An antibody Fv against a DsrE family protein

The surface this antibody covers is formed by the ends of several helices and the loops and strands beside them. At one side, a lysine and an arginine close a helix, and the following loop carries an aspartate. The middle offers glutamine side chains and exposed backbone, while the far side has methionines and another lysine. The target is a DsrE family protein from the Terrabacteria group.

Target sequence: MNKNELNVLWTNGDPITSEHFLLLYTINAQKRGWFDQVNIIVWGSPAKLIIENKRIQELVKEAMAIGVNVSGCLHCAQELGVDKELEAMGIKLEYKGIPLTELIKGDHKLITI

Starting Fv: VH: QVQLQQSGAELVRPGTSVKISCKASGYGTDQLRIGWVKQRPGHGLEWIGDIFPPVGDTNYNEKFKGKATLTADTSSSTAYMQLSSLTSEDSAVYFCATQGAGFRYWGQGTTLTVSS VL: DIQMTQSSSSFSVSLGDRTTITCKASEDLDDIVAWFQQKPGNAPRLLISGGSNLKTGVPSRFSGSGSGKDYTLSITSLQTEDVATYYCQQREKLPYTFGGGTKLEIK

This is the structural model for those sequences.
């Protein structure tokens, strides 16, 4: 059952919060099996943060290596000019309006950071 | 839901090579690291290595470096393991698994028999 | 490489009994340990991650515990469908390594 998945909408571009809360928590949650799957949805300034901040980029790669699913909003990434760099990291970019709406309306675990 | 379908059993001669496939289906499987595991009769499980299909990044157990080569074809959602210079020690069941989902989903296994 | 040792290769247990299966690591781990069940002819089935986190769909009679080098899988009220071989796995460091397996049989 996919009910024991955590979905995190990552909108906070602050590198301190991104490293010490979002990435710390999601990496541990995945690694220790607190959820069956951890998913991160990148939307807004974090798309640019990932490309411009080497420490954040390293942590995102670490998260992906242990199985955290990282995806992002295609439209947002294109407007910020980072779509190709994110895709080169293996981050899947899609239109996220409908998928996010389904997460909100459905019986899913969704938090925003 | 998530399914991993492996290619069928192989009976081969020593010194040859074989390529085992693992086709993933289900939502989100294109973003999962695929691990490979060997199981010999009467022995336990050995982790061979893994691959992250979107970029082709791999990790290998040193014991299998030079023996196993891991690749992926994202257009067909299929991961591959090639085993080379086969000996009787390579006779085993080989599994693929969603390592990126904590090994939650496994293929059915591919039996390889190397016989003279 | 981190060695994972399951000291018992097999043992027999009565239906309804509680049983434990142990796994010892060659060095201290930060609880990044998983447990798998495997029946003949089938792939392994993930039961527990992170030492103690029961996965969705696994009966609550299974539990995991331990820290450092010593980890256990417990089965309360043993059922006939629990006849299988059980493996521990560490995921602390590459290469990931498994214990040798413990085969559980009914008396």
């Amino acid at each position: 059952m996919n009910k024991n998945e955590l979905n995190v909408l990552w909108t906070n571009g602050d590198p301190i919060t991104s490293e010490h809360f979002l990435l710390l928590y999601t990496i541990n949650a995945q690694k220790r099996g607190w959820f069956d799957q951890v998913n991160i949805i990148v939307w807004g300034s974090p798309a640019k943060l990932i490309i411009e901040n080497k420490r954040i980029q390293e942590l995102v790669k670490e998260a992906m290596a242990i199985g955290v699913n990282v995806s992002g909003c295609l439209h947002c990434a294109q407007e910020l000019g980072v779509d190709k760099e994110l895709e080169a990291m293996g981050i899947k970019l899609e239109y996220k309006g409908i998928p996010l709406t389904e997460l909100i309306k459905g019986d899913h675990k969704l938090i925003t950071i | 839901q998530v399914q991993l379908q492996q290619s069928g059993a192989e009976l081969v001669r020593p010194g040859t090579s074989v390529k085992i496939s693992c086709k993933a289906s289900g939502y989100g499987t294109d973003q999962l690291r695929i691990g490979w595991v060997k199981q010999r009769p009467g022995h336990g499980l050995e982790w061979i290595g893994d691959i992250f299909p979107p970029v082709g990044d791999t990790n290998y157990n040193e014991k299998f470096k030079g023996k196993a080569t891991l690749t992926a074809d994202t257009s067909s959602s299929t991961a591959y393991m090639q085993l080379s210079s086969l000996t009787s020690e390579d006779s085993a069941v080989y599994f693929c698994a969603t390592q990126g989902a904590g090994f939650r989903y496994w293929g059915q296994g591919t039996t390889l028999t190397v016989s003279s | 490489d981190i060695q994972m040792t399951q000291s018992s290769s097999s043992f027999s247990v009565s239906l309804g009994d509680r049983t434990t299966i142990t796994c010892k690591a060659s060095e201290d781990l930060d609880d990044i340990v998983a447990w798998f069940q495997q029946k003949p002819g089938n792939a392994p089935r993930l039961l527990i991650s992170g030492g103690s986190n029961l996965k969705t769909g696994v009966p609550s009679r299974f539990s995991g515990s331990g820290s450092g080098k010593d980890y256990t899988l417990s089965i309360t009220s043993l059922q006939t469908e629990d006849v299988a071989t059980y493996y521990c796995q560490q995921r602390e460091k590459l290469p990931y390594t498994f214990g040798g397996g413990t085969k559980l049989e009914i008396k």

Residues are numbered sequentially along each chain, without a standard antibody scheme. The complexes described here are all models, and every binding outcome is a prediction drawn from them, with nothing measured.

In the starting complex, light-chain D30, I32 and N53 gather around target K31, R32 and G33. Light-chain K55 and T56 join heavy-chain R104 at target D36. Across the interface, heavy-chain F52 rests on target M64, and heavy-chain D30 and Q31 meet target K92. Each mutant is built on and compared with the incumbent, the best design up to that point.

Light-chain K55R likely makes the antibody a tighter binder than the starting design. The lysine, in CDR-L2, forms a salt bridge with target D36 and a hydrogen bond to the backbone of target G33. Arginine keeps both and shifts its packing from D36 to G33. Its broad, flat guanidinium group may span the carboxylate and the loop backbone more comfortably. This mutant becomes the incumbent.

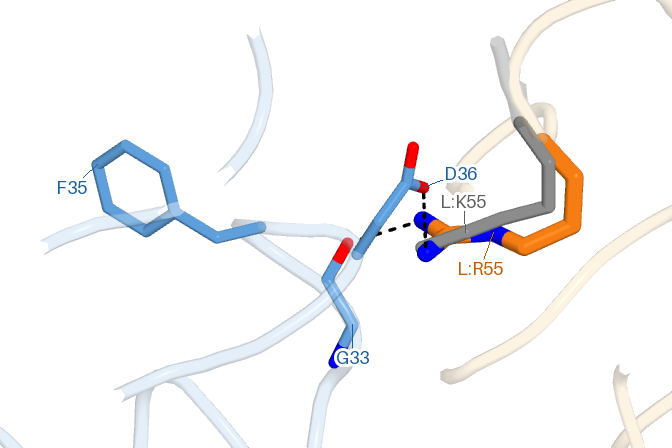
Light-chain K55R beside target G33, F35 and D36, with the old side chain gray, the new one orange and target residues blue. Dashes in these pictures mark polar contacts in a single prediction; the discussion ignores those that don't recur across predictions.

The short version for heavy-chain D30E with light-chain D30T and G50S: likely much worse binding. The model cannot place this mutant reliably, so only the old contacts offer clues. Heavy-chain D30 pairs with target K92, and light-chain D30 with target R32, which light-chain G50 also grazes. Glutamate keeps its charge but threonine does not, making the loss of the R32 salt bridge a plausible, unproven cause.

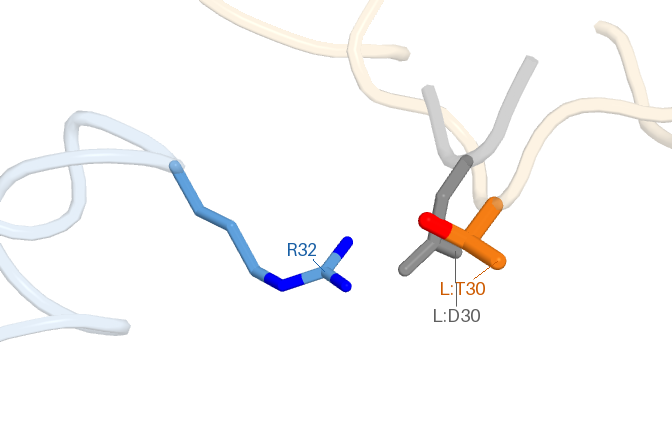
Light-chain D30T and target R32.

Next assessed is heavy-chain G100H, whose predicted binding is weaker than the incumbent's. In the incumbent, this CDR-H3 glycine lies loosely against target Q30, Q37, I66 and G67. Histidine presses on target G67 and N69, and heavy-chain D30, R33 and F52 gain packing too. The added contact does not explain the decline, though a rigid ring may fit this polar patch awkwardly.

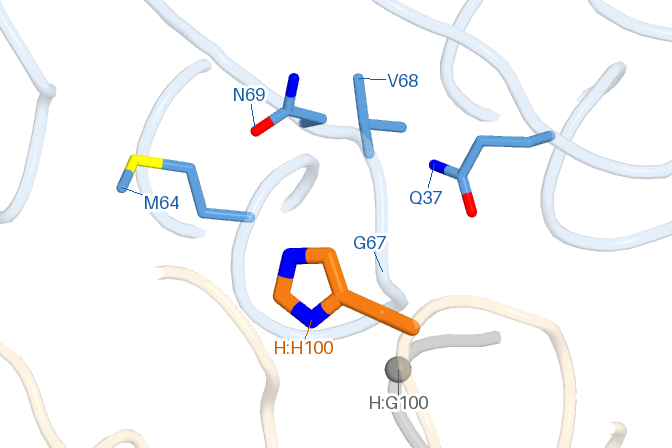
Heavy-chain G100H among target Q37, M64, G67, V68 and N69.

In silico, heavy-chain V55T should leave affinity about where it is. The CDR-H2 valine rests on target M89, whereas the similarly shaped threonine only brushes A88, M89 and G90. That nonpolar contact seems to contribute little, and the incumbent keeps its valine.

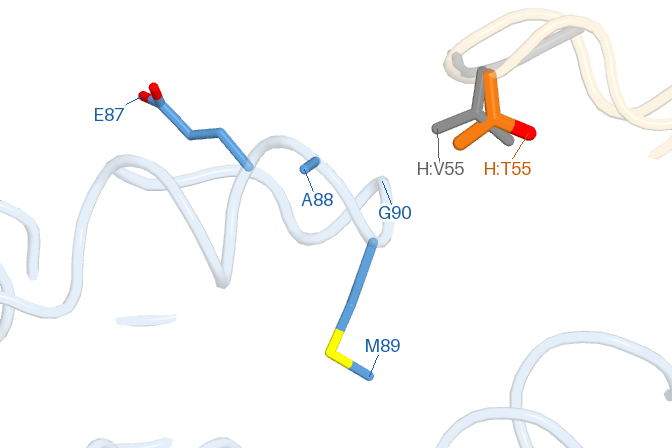
Heavy-chain V55T near target E87, A88, M89 and G90.

Heavy-chain V55T and G100N, together with light-chain I32L, are predicted to weaken binding greatly. The threonine again sits loosely by target M89, the asparagine lies against target G67 without a hydrogen bond, and the leucine covers target K31 and R32 as isoleucine does. Heavy-chain Q31 even gains a hydrogen bond to the backbone of target G90. These contacts do not account for so large a loss.

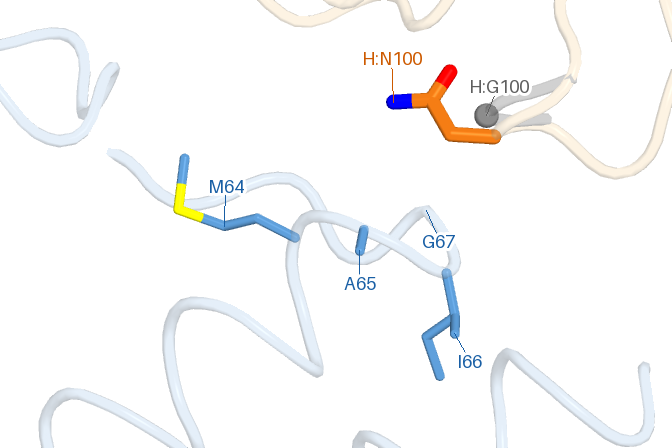
Heavy-chain G100N with target M64, A65, I66 and G67.

Heavy-chain A101N with light-chain S49N and G50F likely makes the antibody a far looser binder than the incumbent. No dependable complex emerges. All the original residues are small and make only glancing contact: heavy-chain A101 with target Q37, light-chain framework S49 with target R32 and G33, and light-chain G50 with R32. Enlarging them together may crowd the interface, although the responsible position is unknown.

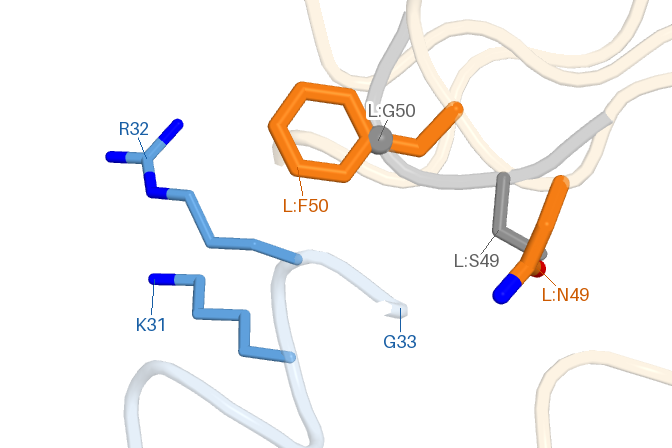
Light-chain G50F and S49N beside target K31, R32 and G33.

For heavy-chain D30H and R104Y with light-chain I32T, the short version is likely much poorer binding. The docking is too uncertain to show new contacts. The mutations remove the charges that pair with target K92 and D36, and shrink the nonpolar surface laid against target K31 and R32. Any of these losses could contribute.

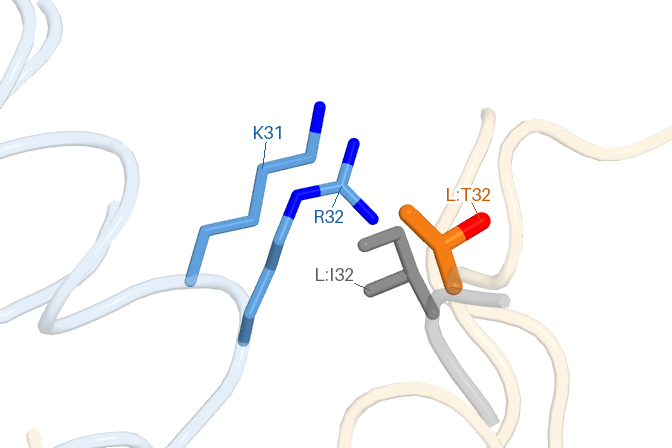
Light-chain I32T with target K31 and R32.

The mutant carrying light-chain I32N, S49N and N53P has predicted binding far below the incumbent's, and no well-defined position on the target. All these mutations fall around target K31, R32 and G33. Asparagine is a polar substitute for an isoleucine that lies along the hydrocarbon stems of K31 and R32, and proline cannot donate the hydrogen bond that light-chain N53 gives to the R32 backbone. Together they probably dismantle the hold on this helix end.

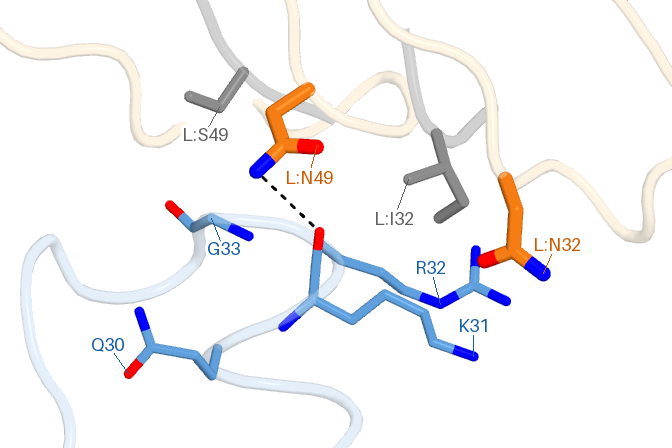
Light-chain I32N and S49N near target Q30, K31, R32 and G33.

In silico, heavy-chain D30S with light-chain S49V and T56P should lower affinity sharply. Serine gives up the salt bridge to target K92, and proline still touches target D36 but lacks the threonine's hydrogen bonds to N4 and D36. The valine settles against target G33, while light-chain N53 loses its packing there and light-chain R55 its hydrogen bond. Heavy-chain Q31 also leaves K92. Modest new packing, including heavy-chain R33 on target A65, apparently cannot repay these losses.

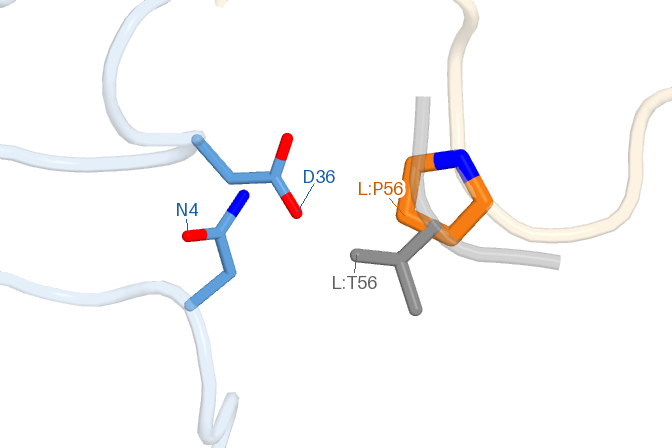
Light-chain T56P with target N4 and D36.

Heavy-chain R33V weakens predicted binding. This CDR-H1 arginine donates a hydrogen bond to the backbone of target A65 in the starting complex, but only skims that residue in the incumbent. Valine fits against A65, a reasonable nonpolar match, so the contacts leave the decline unexplained. The arginine stays.

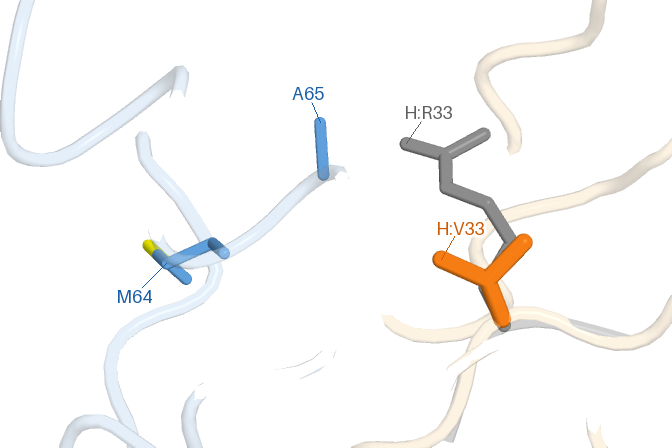
Heavy-chain R33V beside target M64 and A65.

Light-chain I32L likely makes the antibody neither tighter nor looser than the incumbent. Isoleucine in CDR-L1 contacts both target K31 and R32, while leucine keeps only K31. A nonpolar side chain of this size seems adequate with either branching pattern. The mutation is not carried forward.

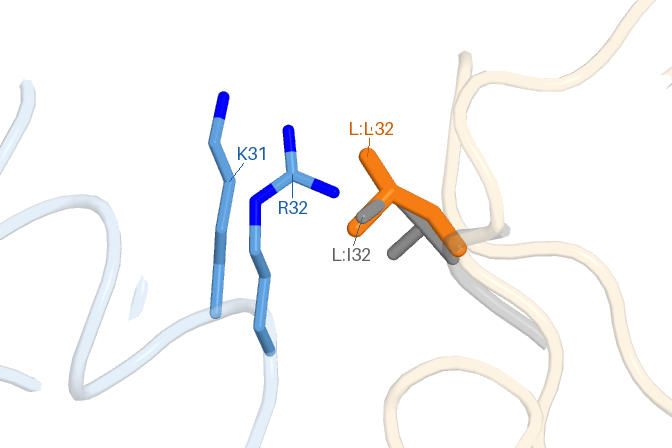
Light-chain I32L against target K31 and R32.

In short, heavy-chain V55L and G100R with light-chain I32V likely mean much worse binding. The modeled antibody finds no convincing placement. The changes facing target M89 and the K31–R32 pair are conservative, whereas arginine puts a long, charged chain where glycine approaches target Q37 and G67. That makes it the natural suspect, though its effect is not isolated.

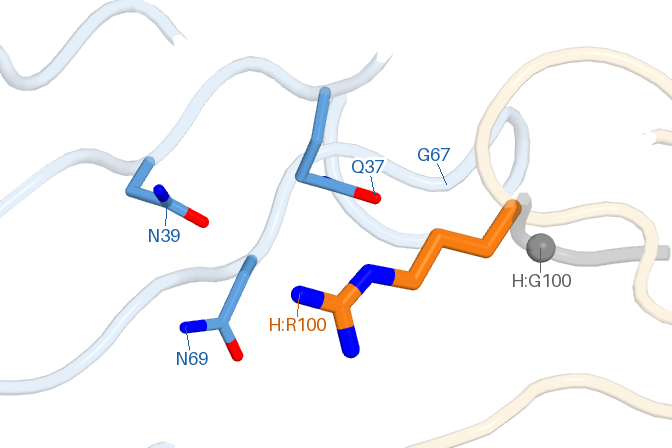
Heavy-chain G100R among target Q37, N39, G67 and N69.

When heavy-chain G100K is assessed alone, its predicted binding is much weaker than the incumbent's. Lysine replaces the glycine's light contacts with packing on target Q37, but finds no salt bridge or hydrogen bond. The likely cost is that of confining a long, charged side chain without a partner, which also supports the suspicion about arginine here.

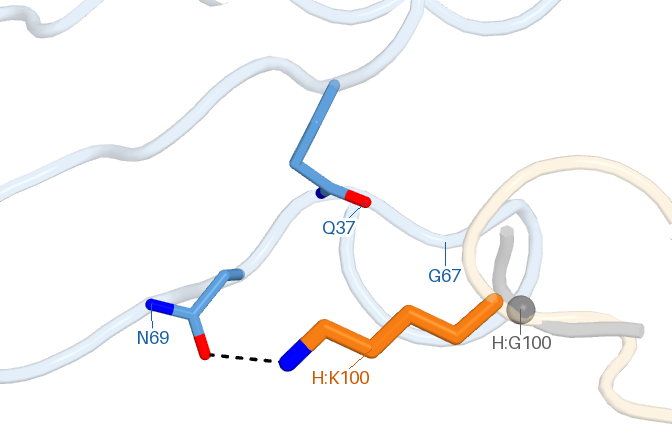
Heavy-chain G100K near target Q37, G67 and N69.

In silico, heavy-chain D30E and R104N with light-chain G50E should reduce affinity severely. The resulting complex is too doubtful to interpret. Asparagine cannot reproduce the salt bridge from heavy-chain R104 to target D36. A glutamate at light-chain position 50 might seem suited to nearby target R32, but it needs room that glycine does not. Neither these mutations nor the lengthened acid facing target K92 can be singled out.

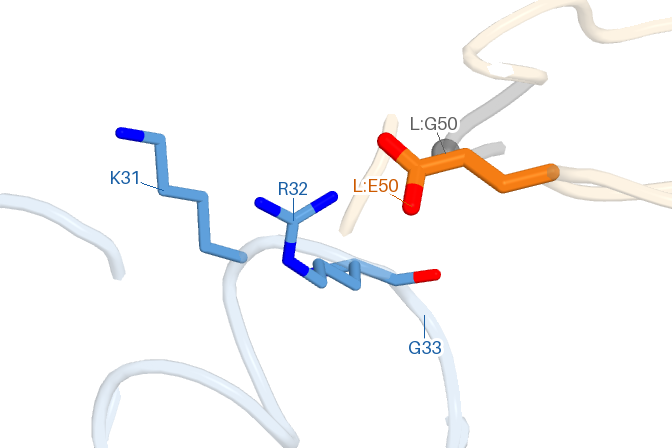
Light-chain G50E beside target K31, R32 and G33.

Heavy-chain Q31Y and G100K with light-chain N53L greatly weaken predicted binding, leaving the antibody's placement unresolved. The lysine is already damaging by itself. In addition, leucine lacks the amide that bonds to the backbone of target R32, and tyrosine puts a bulky ring where glutamine meets target K92. Their separate costs, if any, are unknown.

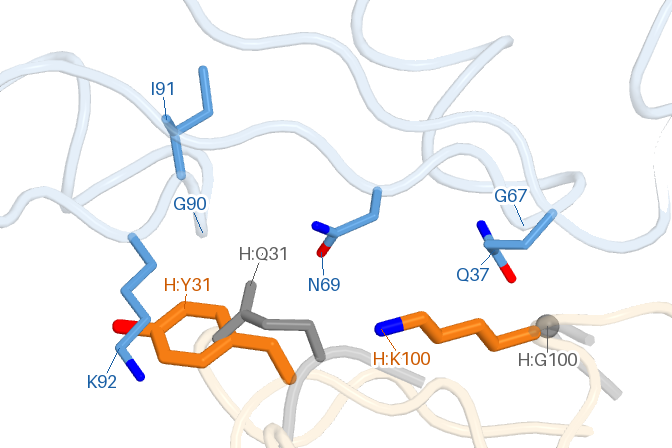
Heavy-chain G100K and Q31Y with target Q37, G67, N69, G90, I91 and K92.

Heavy-chain R33V, P53T and A101G together likely make the antibody a tighter binder than the incumbent. Valine again sits on target A65, position 53 has no lasting target contact as either proline or threonine, and position 101 shifts its faint contact from target Q37 to Q30. Meanwhile heavy-chain Q31 trades packing on target K92 for hydrogen bonds to the backbone of target V70 and G90. Since R33V alone is unfavorable, the gain appears to need one or both companions, perhaps because they let the loops settle differently. This mutant becomes the incumbent.

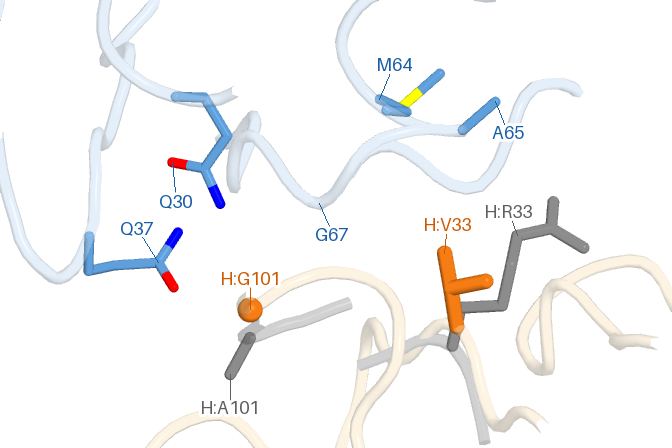
Heavy-chain R33V and A101G near target Q30, Q37, M64, A65 and G67.

The short version for heavy-chain V55T and G100N with light-chain R91Y: likely better binding. Threonine keeps the contact with target M89. Asparagine preserves the backbone hydrogen bond that this incumbent's glycine makes to target Q30, adds a hydrogen bond to Q37 and lies against G67. In CDR-L3, tyrosine replaces an arginine with no stable target contact, resting on target K31 and bonding to its backbone. Light-chain R55 loses its contacts with target G33 and D36, yet the mutant still becomes the incumbent.

The same heavy-chain pair fares badly in the earlier mutant with light-chain I32L, where the asparagine makes no hydrogen bond. The tyrosine, the neighboring heavy-chain G101 or other inherited changes could make the difference, and none is tested alone.

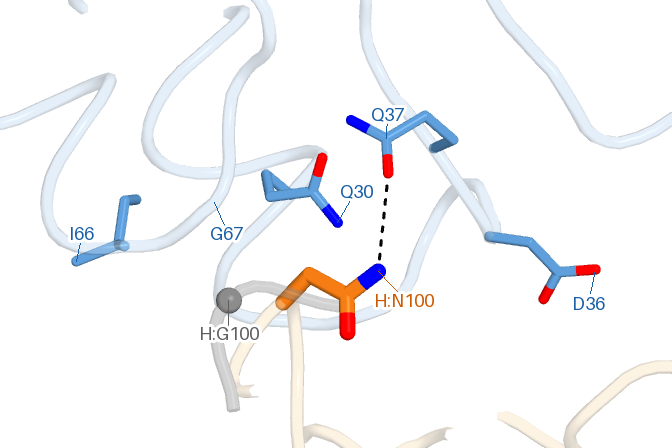
Heavy-chain G100N among target Q30, D36, Q37, I66 and G67.

Assessed on this background, heavy-chain D30W has predicted binding on par with the incumbent's. Aspartate both packs against target K92 and forms a salt bridge with it. Tryptophan keeps only the packing, while heavy-chain Q31 gains contact with target M64. A broad ring along the lysine may compensate for the lost charge pair, suggesting that an acid is not essential here. The incumbent keeps its aspartate.

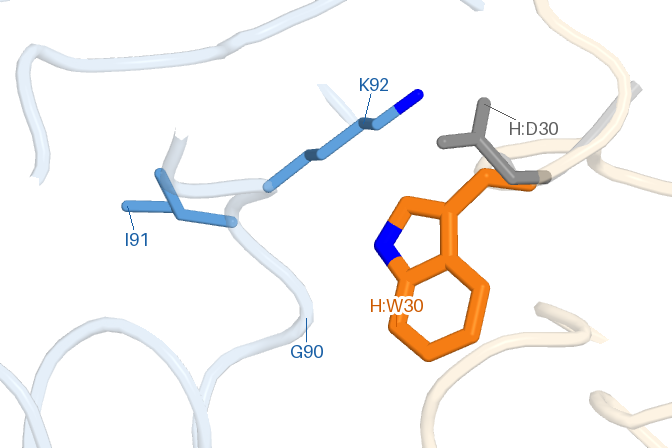
Heavy-chain D30W beside target G90, I91 and K92.

The best design overall carries heavy-chain R33V, P53T, V55T, G100N and A101G, with light-chain K55R and R91Y. Its interface is modeled with confidence, and it is predicted to bind far better than the starting Fv.

Final Fv: VH: QVQLQQSGAELVRPGTSVKISCKASGYGTDQLVIGWVKQRPGHGLEWIGDIFTPTGDTNYNEKFKGKATLTADTSSSTAYMQLSSLTSEDSAVYFCATQNGGFRYWGQGTTLTVSS VL: DIQMTQSSSSFSVSLGDRTTITCKASEDLDDIVAWFQQKPGNAPRLLISGGSNLRTGVPSRFSGSGSGKDYTLSITSLQTEDVATYYCQQYEKLPYTFGGGTKLEIK

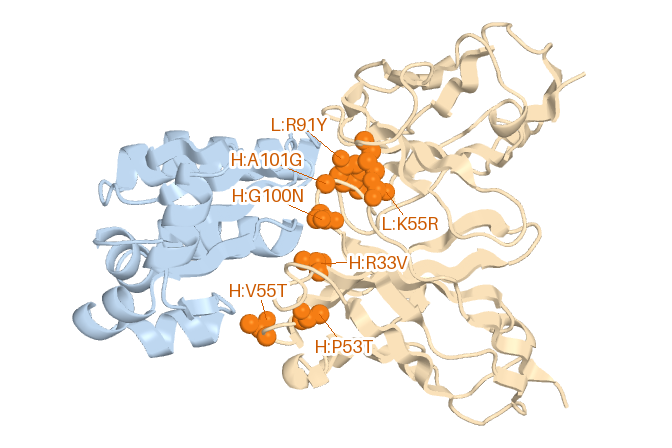
The whole final complex, with the target pale blue, the antibody pale orange and side chains that differ from the start as orange spheres.

The predictions favor a binder that surrounds the helix end at target K31 and R32. It has an acid at light-chain 30, isoleucine or leucine at light-chain 32, a hydrogen-bonding amide at light-chain 53 and, in the best combination, tyrosine at light-chain 91. Target D36 is held by the positive charge of heavy-chain R104 and the hydroxyl of light-chain T56. Arginine at light-chain 55 is favored over lysine early on, although its contacts do not persist.

On the heavy chain, the favored design has Q31 bonding to the backbone of target V70 and G90, F52 on target M64, and either aspartate or tryptophan at position 30 against target K92. Position 55 accepts valine or threonine. Valine at 33 and a small, neutral amide at 100 are favored only in the right company. The predictions argue against lysine or histidine at heavy-chain 100. Less certainly, since the evidence comes from combined mutations, they also discourage enlarging light-chain 49 and 50, placing proline at light-chain 53 or 56, and removing the charges that face target R32 and D36.